# Fitting a nanobody to a DNA repair protein

The surface this nanobody covers has two neighboring parts: the end of a helix, offering small hydrophobic side chains, and a polar loop carrying an aspartate. They belong to a bacterial methylated-DNA--[protein]-cysteine S-methyltransferase.

Target sequence: MTEKPEKRNFFQDVYEVVEQIPAGRVTSYGAIASYLGSKGSARMVGWALIASHPAIKIPAHRVVNRIGMLTGSQHFDSPNAMQERLEQEGVKVENNQVVDFQKLFWDPAKELL

Starting nanobody: EVQLVESGGGVVQPGGSLRLSCAASGFTISSYTMYWYRQAAGIERELIASIFWGGDTYYVDSVKGRFTISRDNSENTMYLQMNSLRAEDTGLYYCARVRTHGSLGGYKSLEDLYYWGQGTLVTVSS

Predicted starting complex, target first:
């Protein structure tokens, strides 16, 4: 299984967007993919975040699915790690889902003009 | 007390195989993402594989298809099966777990980020 070289450039672009997400806000895999111009690439955003092992300091915990679920939590250090990082920034999480998700949503297409 | 003990290193010919073990104590191995790092002489430790707490795995490109990470929860032990070994695989192999802090804790170096074992030496000699 061989990944295309242009996919590596996409991973770096994902990291640069994720670094801009403010503390206390969240965005979605799909919103990042749409901002970067990659149709149907929300899964590739997920892969990029999985590849960003813990020594890379990007706020991967601020990226959730389209309804605010912490679907990426299984790729953090422990079952509670993603939720704990969000809660330390004032983002409430209940039943694996961001509370007030629409209010806290950060759309890179609108915020990074 | 969190402890990690690696074993299974040794001398092997190119193309050979080894299985490394990482015995964990002081915590339940399936509750944490676990990592394998390696360190060649004169080089910083590099991540080579991860097994996430949920069971998914990740490999760096240089070991994909040759190395397999796994765990045995009943023995509280993680494994690294290394096949098709090459000279560049020579090094000291460490297992690691992130230190639990539960808050926005700063860590200043790789040594502060993880609990580490003592390492087990793998030598691939032609």
């Amino acid at each position: 299984m061989t990944e295309k070289p242009e996919k590596r450039n996409f991973f770096q672009d994902v990291y640069e967007v994720v670094e801009q997400i403010p503390a206390g806000r969240v965005t979605s895999y799909g919103a990042i993919a749409s901002y970067l111009g990659s149709k149907g690439s929300a899964r590739m955003v997920g892969w990029a975040l999985i590849a960003s092992h813990p020594a890379i300091k990007i706020p991967a915990h601020r990226v959730v699915n389209r309804i605010g679920m912490l679907t990426g939590s299984q790729h953090f250090d422990s079952p509670n790690a993603m939720q704990e990082r969000l809660e330390q920034e004032g983002v409430k999480v209940e039943n694996n889902q961001v509370v007030d998700f629409q209010k806290l949503f950060w759309d890179p297409a609108k915020e990074l003009l | 007390e969190v402890q990690l003990v690696e074993s299974g290193g040794g001398v092997v010919q190119p193309g050979g195989s080894l299985r490394l073990s990482c015995a964990a104590s002081g915590f339940t191995i399936s509750s944490y993402t676990m990592y394998w790092y390696r360190q060649a002489a004169g080089i910083e430790r590099e991540l080579i594989a991860s097994i996430f707490w949920g069971g998914d795995t990740y490999y760096v490109d240089s070991v994909k298809g040759r190395f397999t990470i796994s765990r045995d929860n009943s023995e509280n032990t993680m494994y690294l099966q290394m096949n098709s070994l090459r000279a560049e695989d020579t090094g000291l192999y460490y297992c690691a777990r992130v230190r639990t802090h539960g808050s926005l804790g700063g860590y200043k170096s790789l040594e502060d980020l993880y609990y580490w074992g003592q390492g087990t030496l793998v030598t691939v000699s032609s």

All structures and outcomes here are computed, not measured. Each step is compared with the parent sequence, the best design so far, which changes only when a step improves on it. Numbering runs sequentially along each chain, not by an antibody scheme, and residues are the binder's unless marked as the target's.

## Step 1: Trp53 to His, Gly54 to Leu, Ser103 to Asn

Do these substitutions make the binder stickier? Prediction: No, far less sticky.

Trp53, in the binding loop CDR2, lies against the target's polar loop and hydrogen-bonds to the backbone of target Ser73 and Ser78. The variant cannot be placed reliably. Histidine may cover too little surface, or Leu54 may crowd target Gln74.

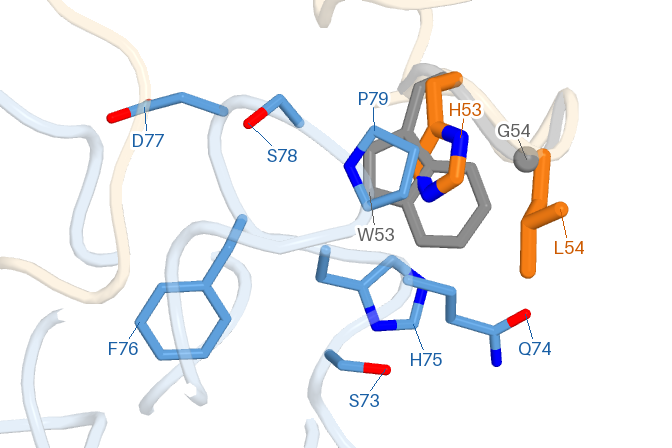
Trp53 to His and Gly54 to Leu on the parent pose, with old side chains gray, new ones orange and target Ser73 through Pro79 blue. The close-ups each come from a single predicted structure, whose polar contacts are dashed; a bond that most other predictions lack is treated as absent in the text.

## Step 2: Ser31 to Tyr, Trp53 to Ile, Asp56 to Lys

Should you prioritize this variant? Prediction: No, expected binding falls sharply.

No dependable binding arrangement emerges. Isoleucine's side chain cannot hydrogen-bond as tryptophan's can, and lysine reverses the charge where Asp56 bonds to target His75. Either could contribute.

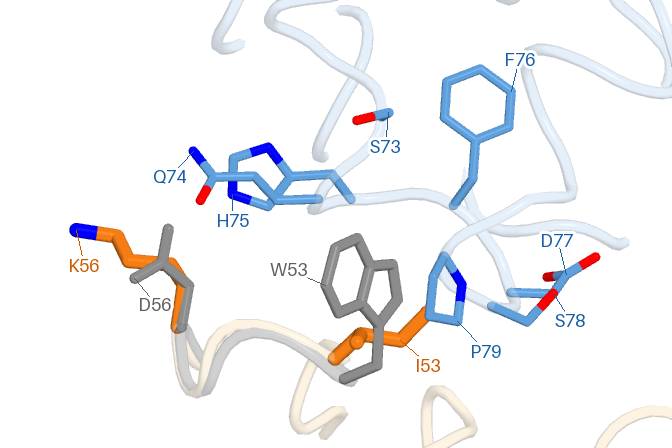
Trp53 to Ile and Asp56 to Lys on the parent pose, beside target Ser73 through Pro79.

## Step 3: Gly102 to Asn, Tyr107 to Pro, Tyr114 to Asp

Do these CDR3 changes improve complementarity? Prediction: No, modelled binding worsens.

Tyr107 hydrogen-bonds to the backbone of target Pro54 and rests against target Lys57. Proline lacks that reach and may reshape the loop, though the variant's placement is uncertain.

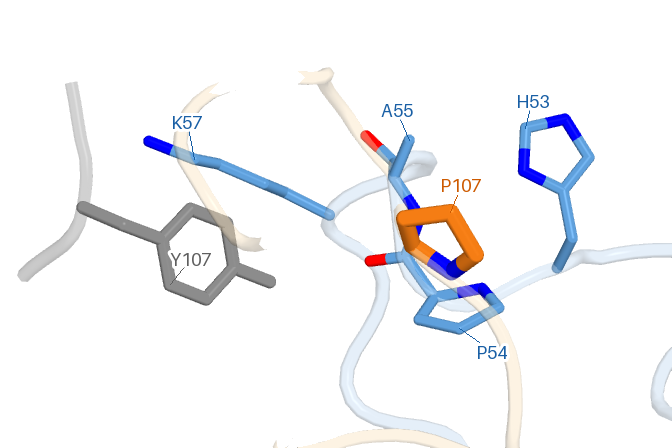
Tyr107 to Pro on the parent pose, near target Pro54 and Lys57.

## Step 4: Leu110 to Ile

What happens to binding with this swap? Prediction: It improves.

In CDR3, Leu110 only grazes target Ala55, while isoleucine settles against it, perhaps because its earlier branch fits better. Val98 also gains contact with target Pro54, although Tyr35 loses its hydrogen bond to target Asp77. Ile110 joins the parent sequence.

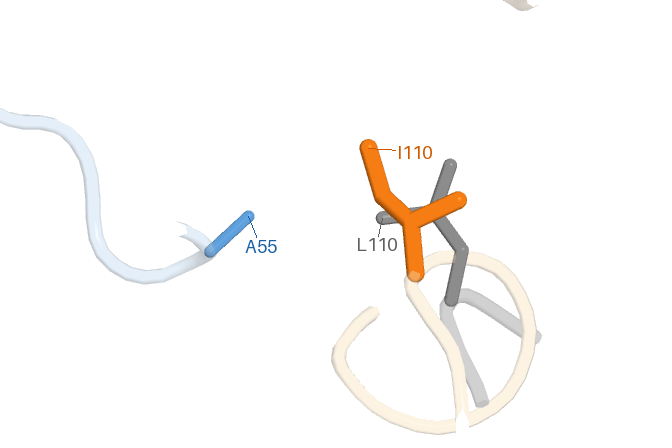
Leu110 to Ile beside target Ala55.

## Step 5: His101 to Asp, Glu111 to Leu, Leu113 to Arg

Does this trio help or harm binding? Prediction: Neither, really.

Position 113 in CDR3 trades contact with target Pro54 and Ala55 for a salt bridge to target Asp77, and the binder shifts. The arginine also approaches target Arg85, whose like charge may offset the gain. Asp101 and Leu111 make no lasting contact, and the parent sequence stays.

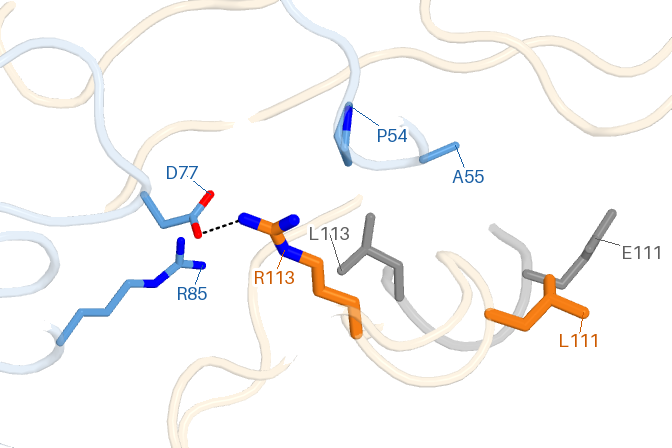
Leu113 to Arg and Glu111 to Leu, with target Pro54, Ala55, Asp77 and Arg85.

## Step 6: Ser31 to Tyr, Tyr32 to His, Trp53 to Asn

Does this combination sacrifice binding strength? Prediction: Yes, a great deal.

Tyr32 in CDR1 and Trp53 both lean on target Ser78. Shrinking both plausibly removes support for that loop, and no clear docking position remains.

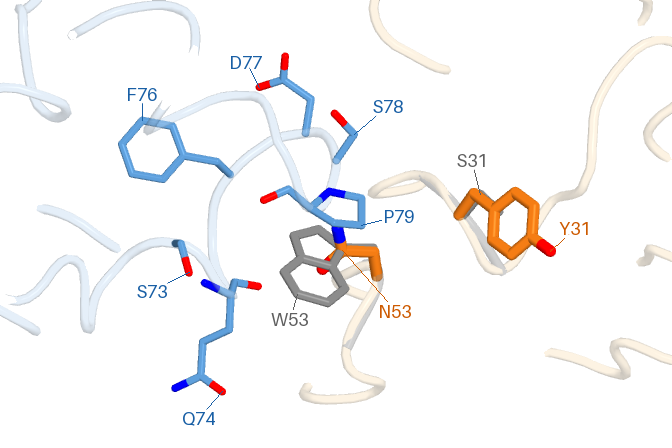
Trp53 to Asn and Ser31 to Tyr on the parent pose, near target Ser78 and Pro79.

## Step 7: Thr33 to Ser, Leu104 to Gly, Leu113 to Arg

Is the binder stickier with these substitutions? Prediction: Yes, stickier.

Ser33 keeps threonine's hydrogen bonds to the backbone of target Phe76 and Asp77, while Gly104 gives up contact with target Pro54 and Arg85. The binder shifts, and Tyr35 regains its bond to target Asp77.

Arg113 again forms its salt bridge, now touching target Pro54 and avoiding target Arg85. That may explain the difference from step 5, but no substitution is isolated. All three carry forward.

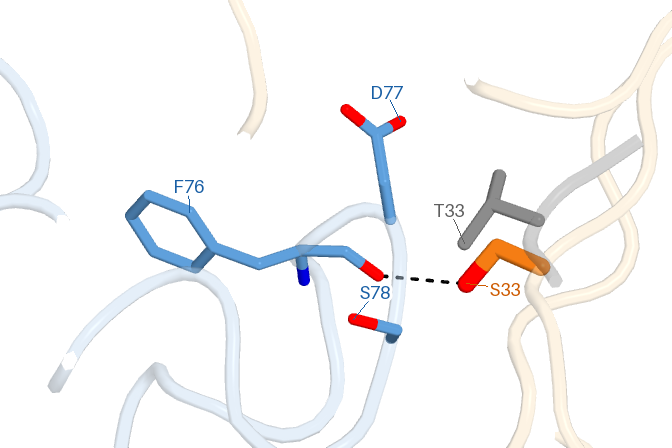
Thr33 to Ser beside target Phe76, Asp77 and Ser78.

## Step 8: Ser33 to Asp

Does this substitution deserve priority? Prediction: No, computed binding drops steeply.

Ser33, in CDR1, sits directly against target Asp77. A second carboxylate there probably repels it, which would explain why the variant finds no convincing fit.

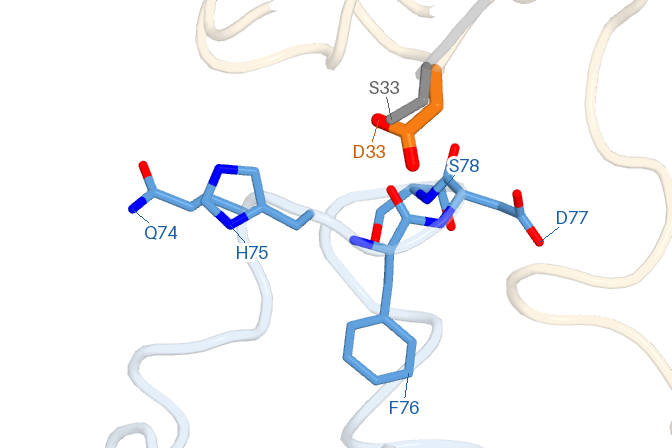
Ser33 to Asp on the parent pose, beside target Gln74 through Ser78.

## Step 9: Asp56 to Met, Tyr58 to Phe, Lys108 to Ser

Do the surfaces match better this way? Prediction: No, modelled binding is much worse.

Met56 touches target Trp47 and His75 but loses aspartate's hydrogen bond to the latter. Phe58 still covers target Ile50 and Ala51, and position 108 loses only a glancing contact. The missing bond is a plausible but unproven cause.

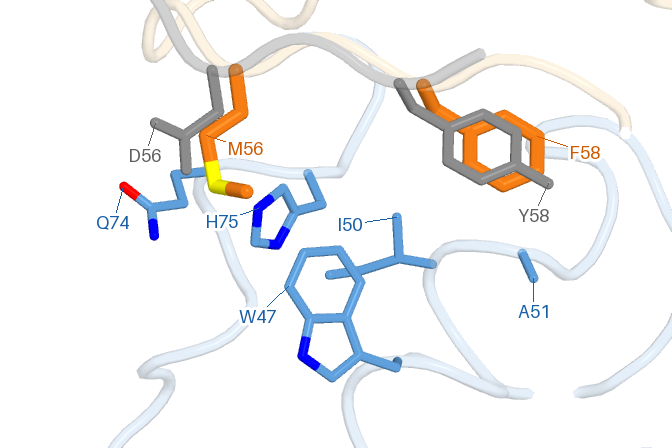
Tyr58 to Phe and Asp56 to Met, with target Trp47, Ile50, Ala51 and His75.

## Step 10: Phe52 to Tyr, Val98 to Tyr, Ser103 to Arg

How does binding respond to these changes? Prediction: It gets far weaker.

Phe52 nestles against target Ile50 and His75, and Val98 against target Asp77. Larger side chains may not fit, but the variant's position is too uncertain to tell.

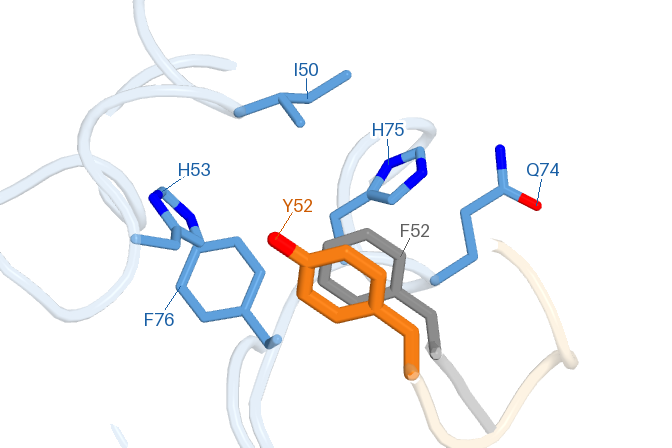
Phe52 to Tyr near target Ile50, His53 and His75.

## Step 11: Phe52 to Trp

Does a larger ring help or harm binding? Prediction: It harms it greatly.

Tryptophan keeps contact with target His75 and reaches target Gln74, but leaves target Ile50. This lone CDR2 substitution suggests that phenylalanine's fit between helix and loop matters more than ring area.

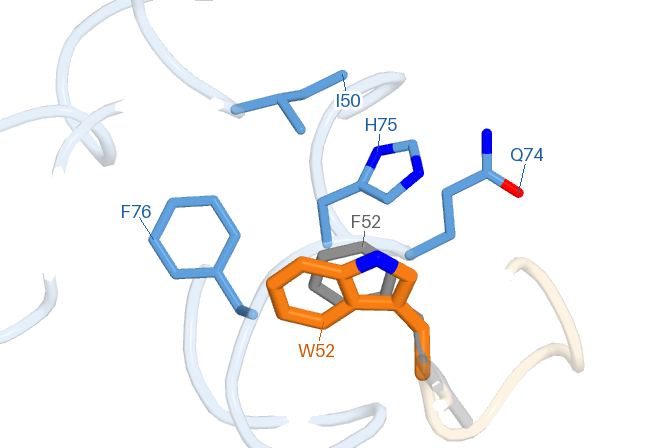
Phe52 to Trp with target Ile50, Gln74, His75 and Phe76.

## Step 12: Ser31 to Arg, Tyr107 to Phe, Glu111 to Leu

Do these substitutions cost binding strength? Prediction: No, expected strength improves.

Their own contacts explain little. Arg31 skims the polar loop as serine does, Phe107 loses a backbone hydrogen bond to target Lys57, and Leu111 has no steady partner.

The benefit may be indirect: Tyr35 gains a hydrogen bond to target His53, Arg113 bonds to that residue's backbone, and Ile110 meets target Ile56. All three substitutions enter the parent sequence.

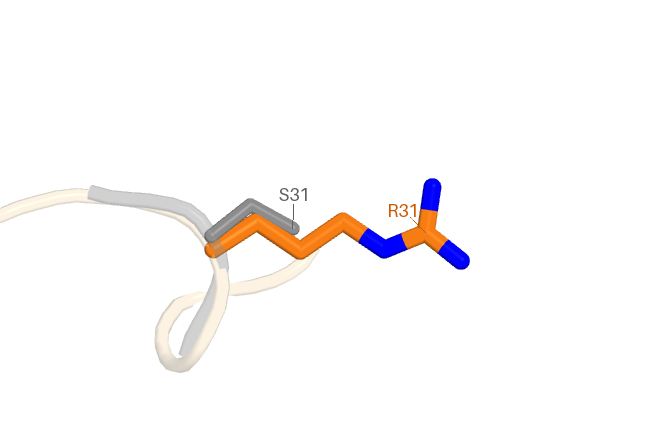
Ser31 to Arg, with no target residue close enough to draw.

## Step 13: Gly105 to Arg

Does this arginine make the binder stickier? Prediction: No, less sticky.

Gly105 in CDR3 brushes target Arg85, whereas arginine finds no stable contact. Arg113 loses its bonds to target His53 and nears target Arg85, and Ile110 leaves target Ile56. The substitution seems to disturb the wider loop.

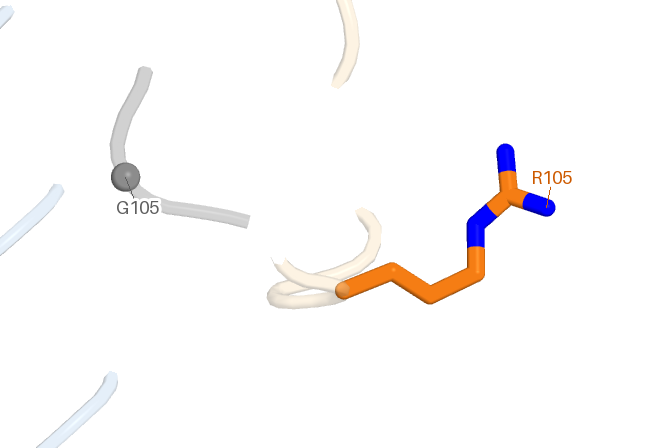
Gly105 to Arg with the parent laid onto the new pose and no target residue near enough to draw.

## Step 14: Tyr35 to His, Gly105 to Leu, Tyr114 to Arg

Should this variant move up the queue? Prediction: No, expected binding falls a long way.

Tyr35 hydrogen-bonds to both target His53 and Asp77. Histidine may be too short to link them, although three changes and an unresolved placement leave the cause open.

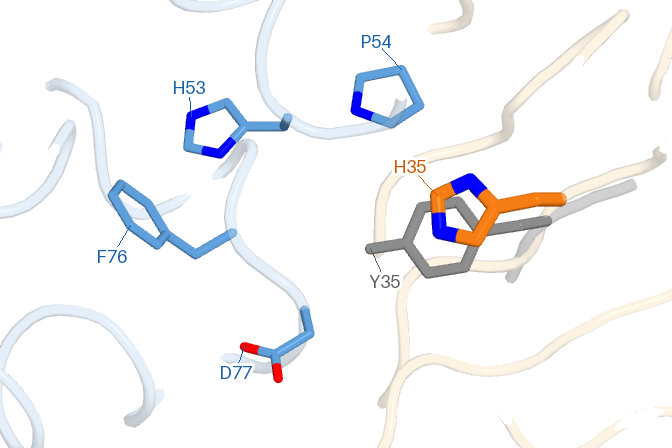
Tyr35 to His near target His53, Pro54, Phe76 and Asp77.

## Step 15: Asp56 to Pro, Gly105 to Glu, Ser109 to Gly

Does this set improve the interface fit? Prediction: No, computed binding worsens greatly.

The variant has no well-defined seat on the target. Proline cannot reproduce Asp56's bond to target His75 and may distort CDR2. The other two positions touch the target only lightly in the parent.

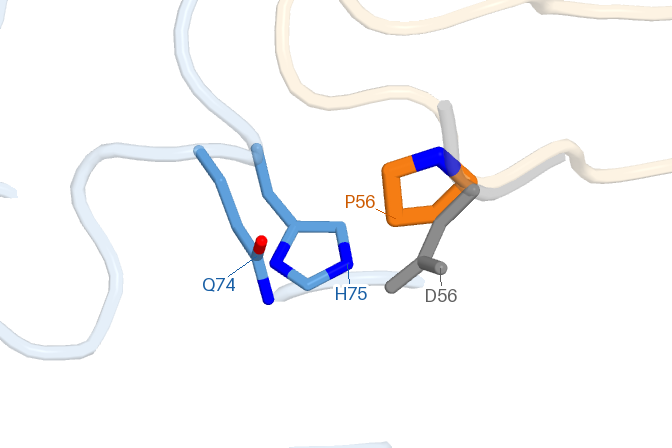
Asp56 to Pro beside target Gln74 and His75.

## Step 16: Gly54 to Arg, Tyr58 to Asn, Ile110 to Thr

What becomes of binding here? Prediction: It weakens sharply.

Tyr58 covers target Ile50 and Ala51, and Ile110 meets target Ile56. Smaller, polar replacements probably suit these hydrophobic spots poorly, though no trustworthy complex is available to check.

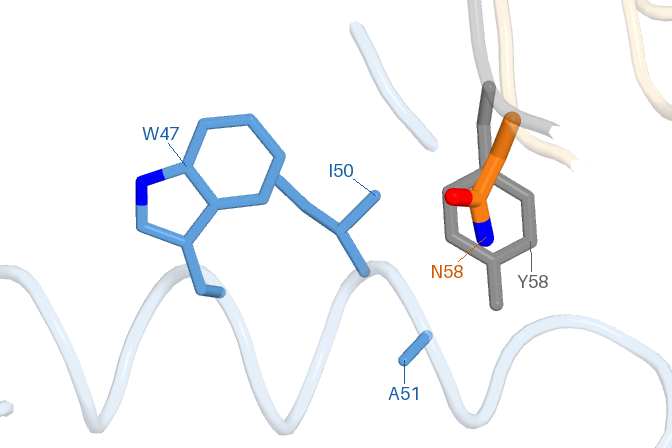
Tyr58 to Asn near target Trp47, Ile50 and Ala51.

## Step 17: Tyr58 to Leu, Gly105 to Trp, Arg113 to Gln

Plainly put, do these changes help or harm binding? Prediction: They harm it severely.

The binder shifts, and Trp105 gains broad contact, including target Lys57, Pro59 and Arg85. But Leu58 scarcely reaches target Ile50 and Ala51, and Gln113 loses arginine's salt bridge and hydrogen bonds. The new surface apparently cannot compensate.

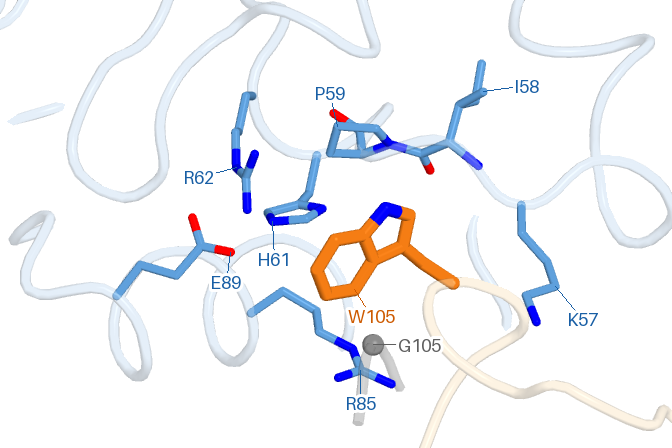
Gly105 to Trp among target Lys57, Ile58, Pro59, His61 and Arg85.

## Step 18: Phe52 to Val, Tyr58 to Gly, Ser103 to Asp

Is binding strength sacrificed with this trio? Prediction: Yes, heavily.

Both rings that contact target Ile50 disappear, and the variant cannot be positioned with confidence. Lost hydrophobic contact is a likely reason.

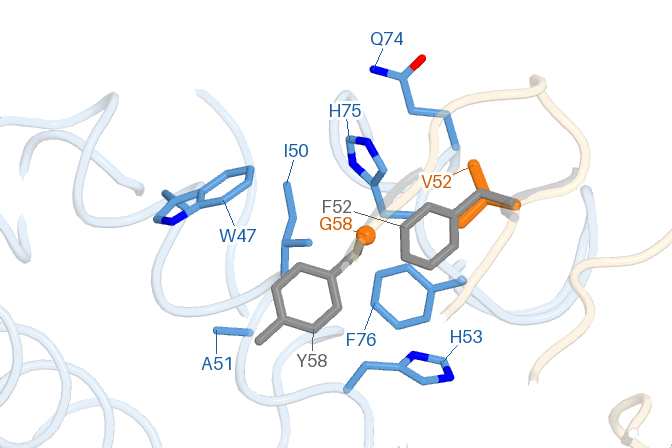
Phe52 to Val and Tyr58 to Gly on the parent pose, near target Ile50, Ala51 and His75.

## The resulting design

The best design comes from step 12. It combines Ser31 to Arg, Thr33 to Ser, Leu104 to Gly, Tyr107 to Phe, Leu110 to Ile, Glu111 to Leu and Leu113 to Arg. Its predicted binding is far better than the starting nanobody's, with moderate confidence in the modelled interface.

Final sequence: EVQLVESGGGVVQPGGSLRLSCAASGFTISRYSMYWYRQAAGIERELIASIFWGGDTYYVDSVKGRFTISRDNSENTMYLQMNSLRAEDTGLYYCARVRTHGSGGGFKSILDRYYWGQGTLVTVSS

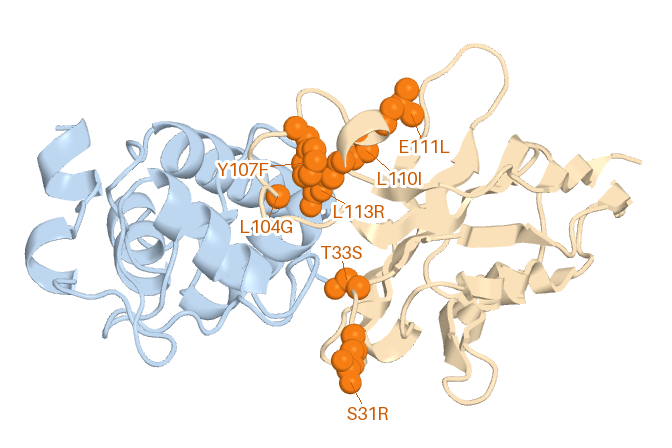
The final complex, with the target pale blue, the binder pale orange and side chains that differ from the start as orange spheres.

## What this target wants

The predictions favor an aromatic CDR2, with Phe52 and Tyr58 over target Ile50 and Trp53 along the polar loop, plus Asp56 bonding to target His75. Around target Asp77, they favor a small, neutral residue at position 33, with Tyr35 and Arg113 linking that aspartate to target His53. Arg113 looks most useful when clear of target Arg85, and isoleucine is preferred to leucine at position 110.

Single substitutions argue against aspartate at 33, tryptophan at 52 and arginine at 105. Combined substitutions suggest, less directly, that a designer should avoid shrinking the interface aromatics or giving up the hydrogen bond at position 56.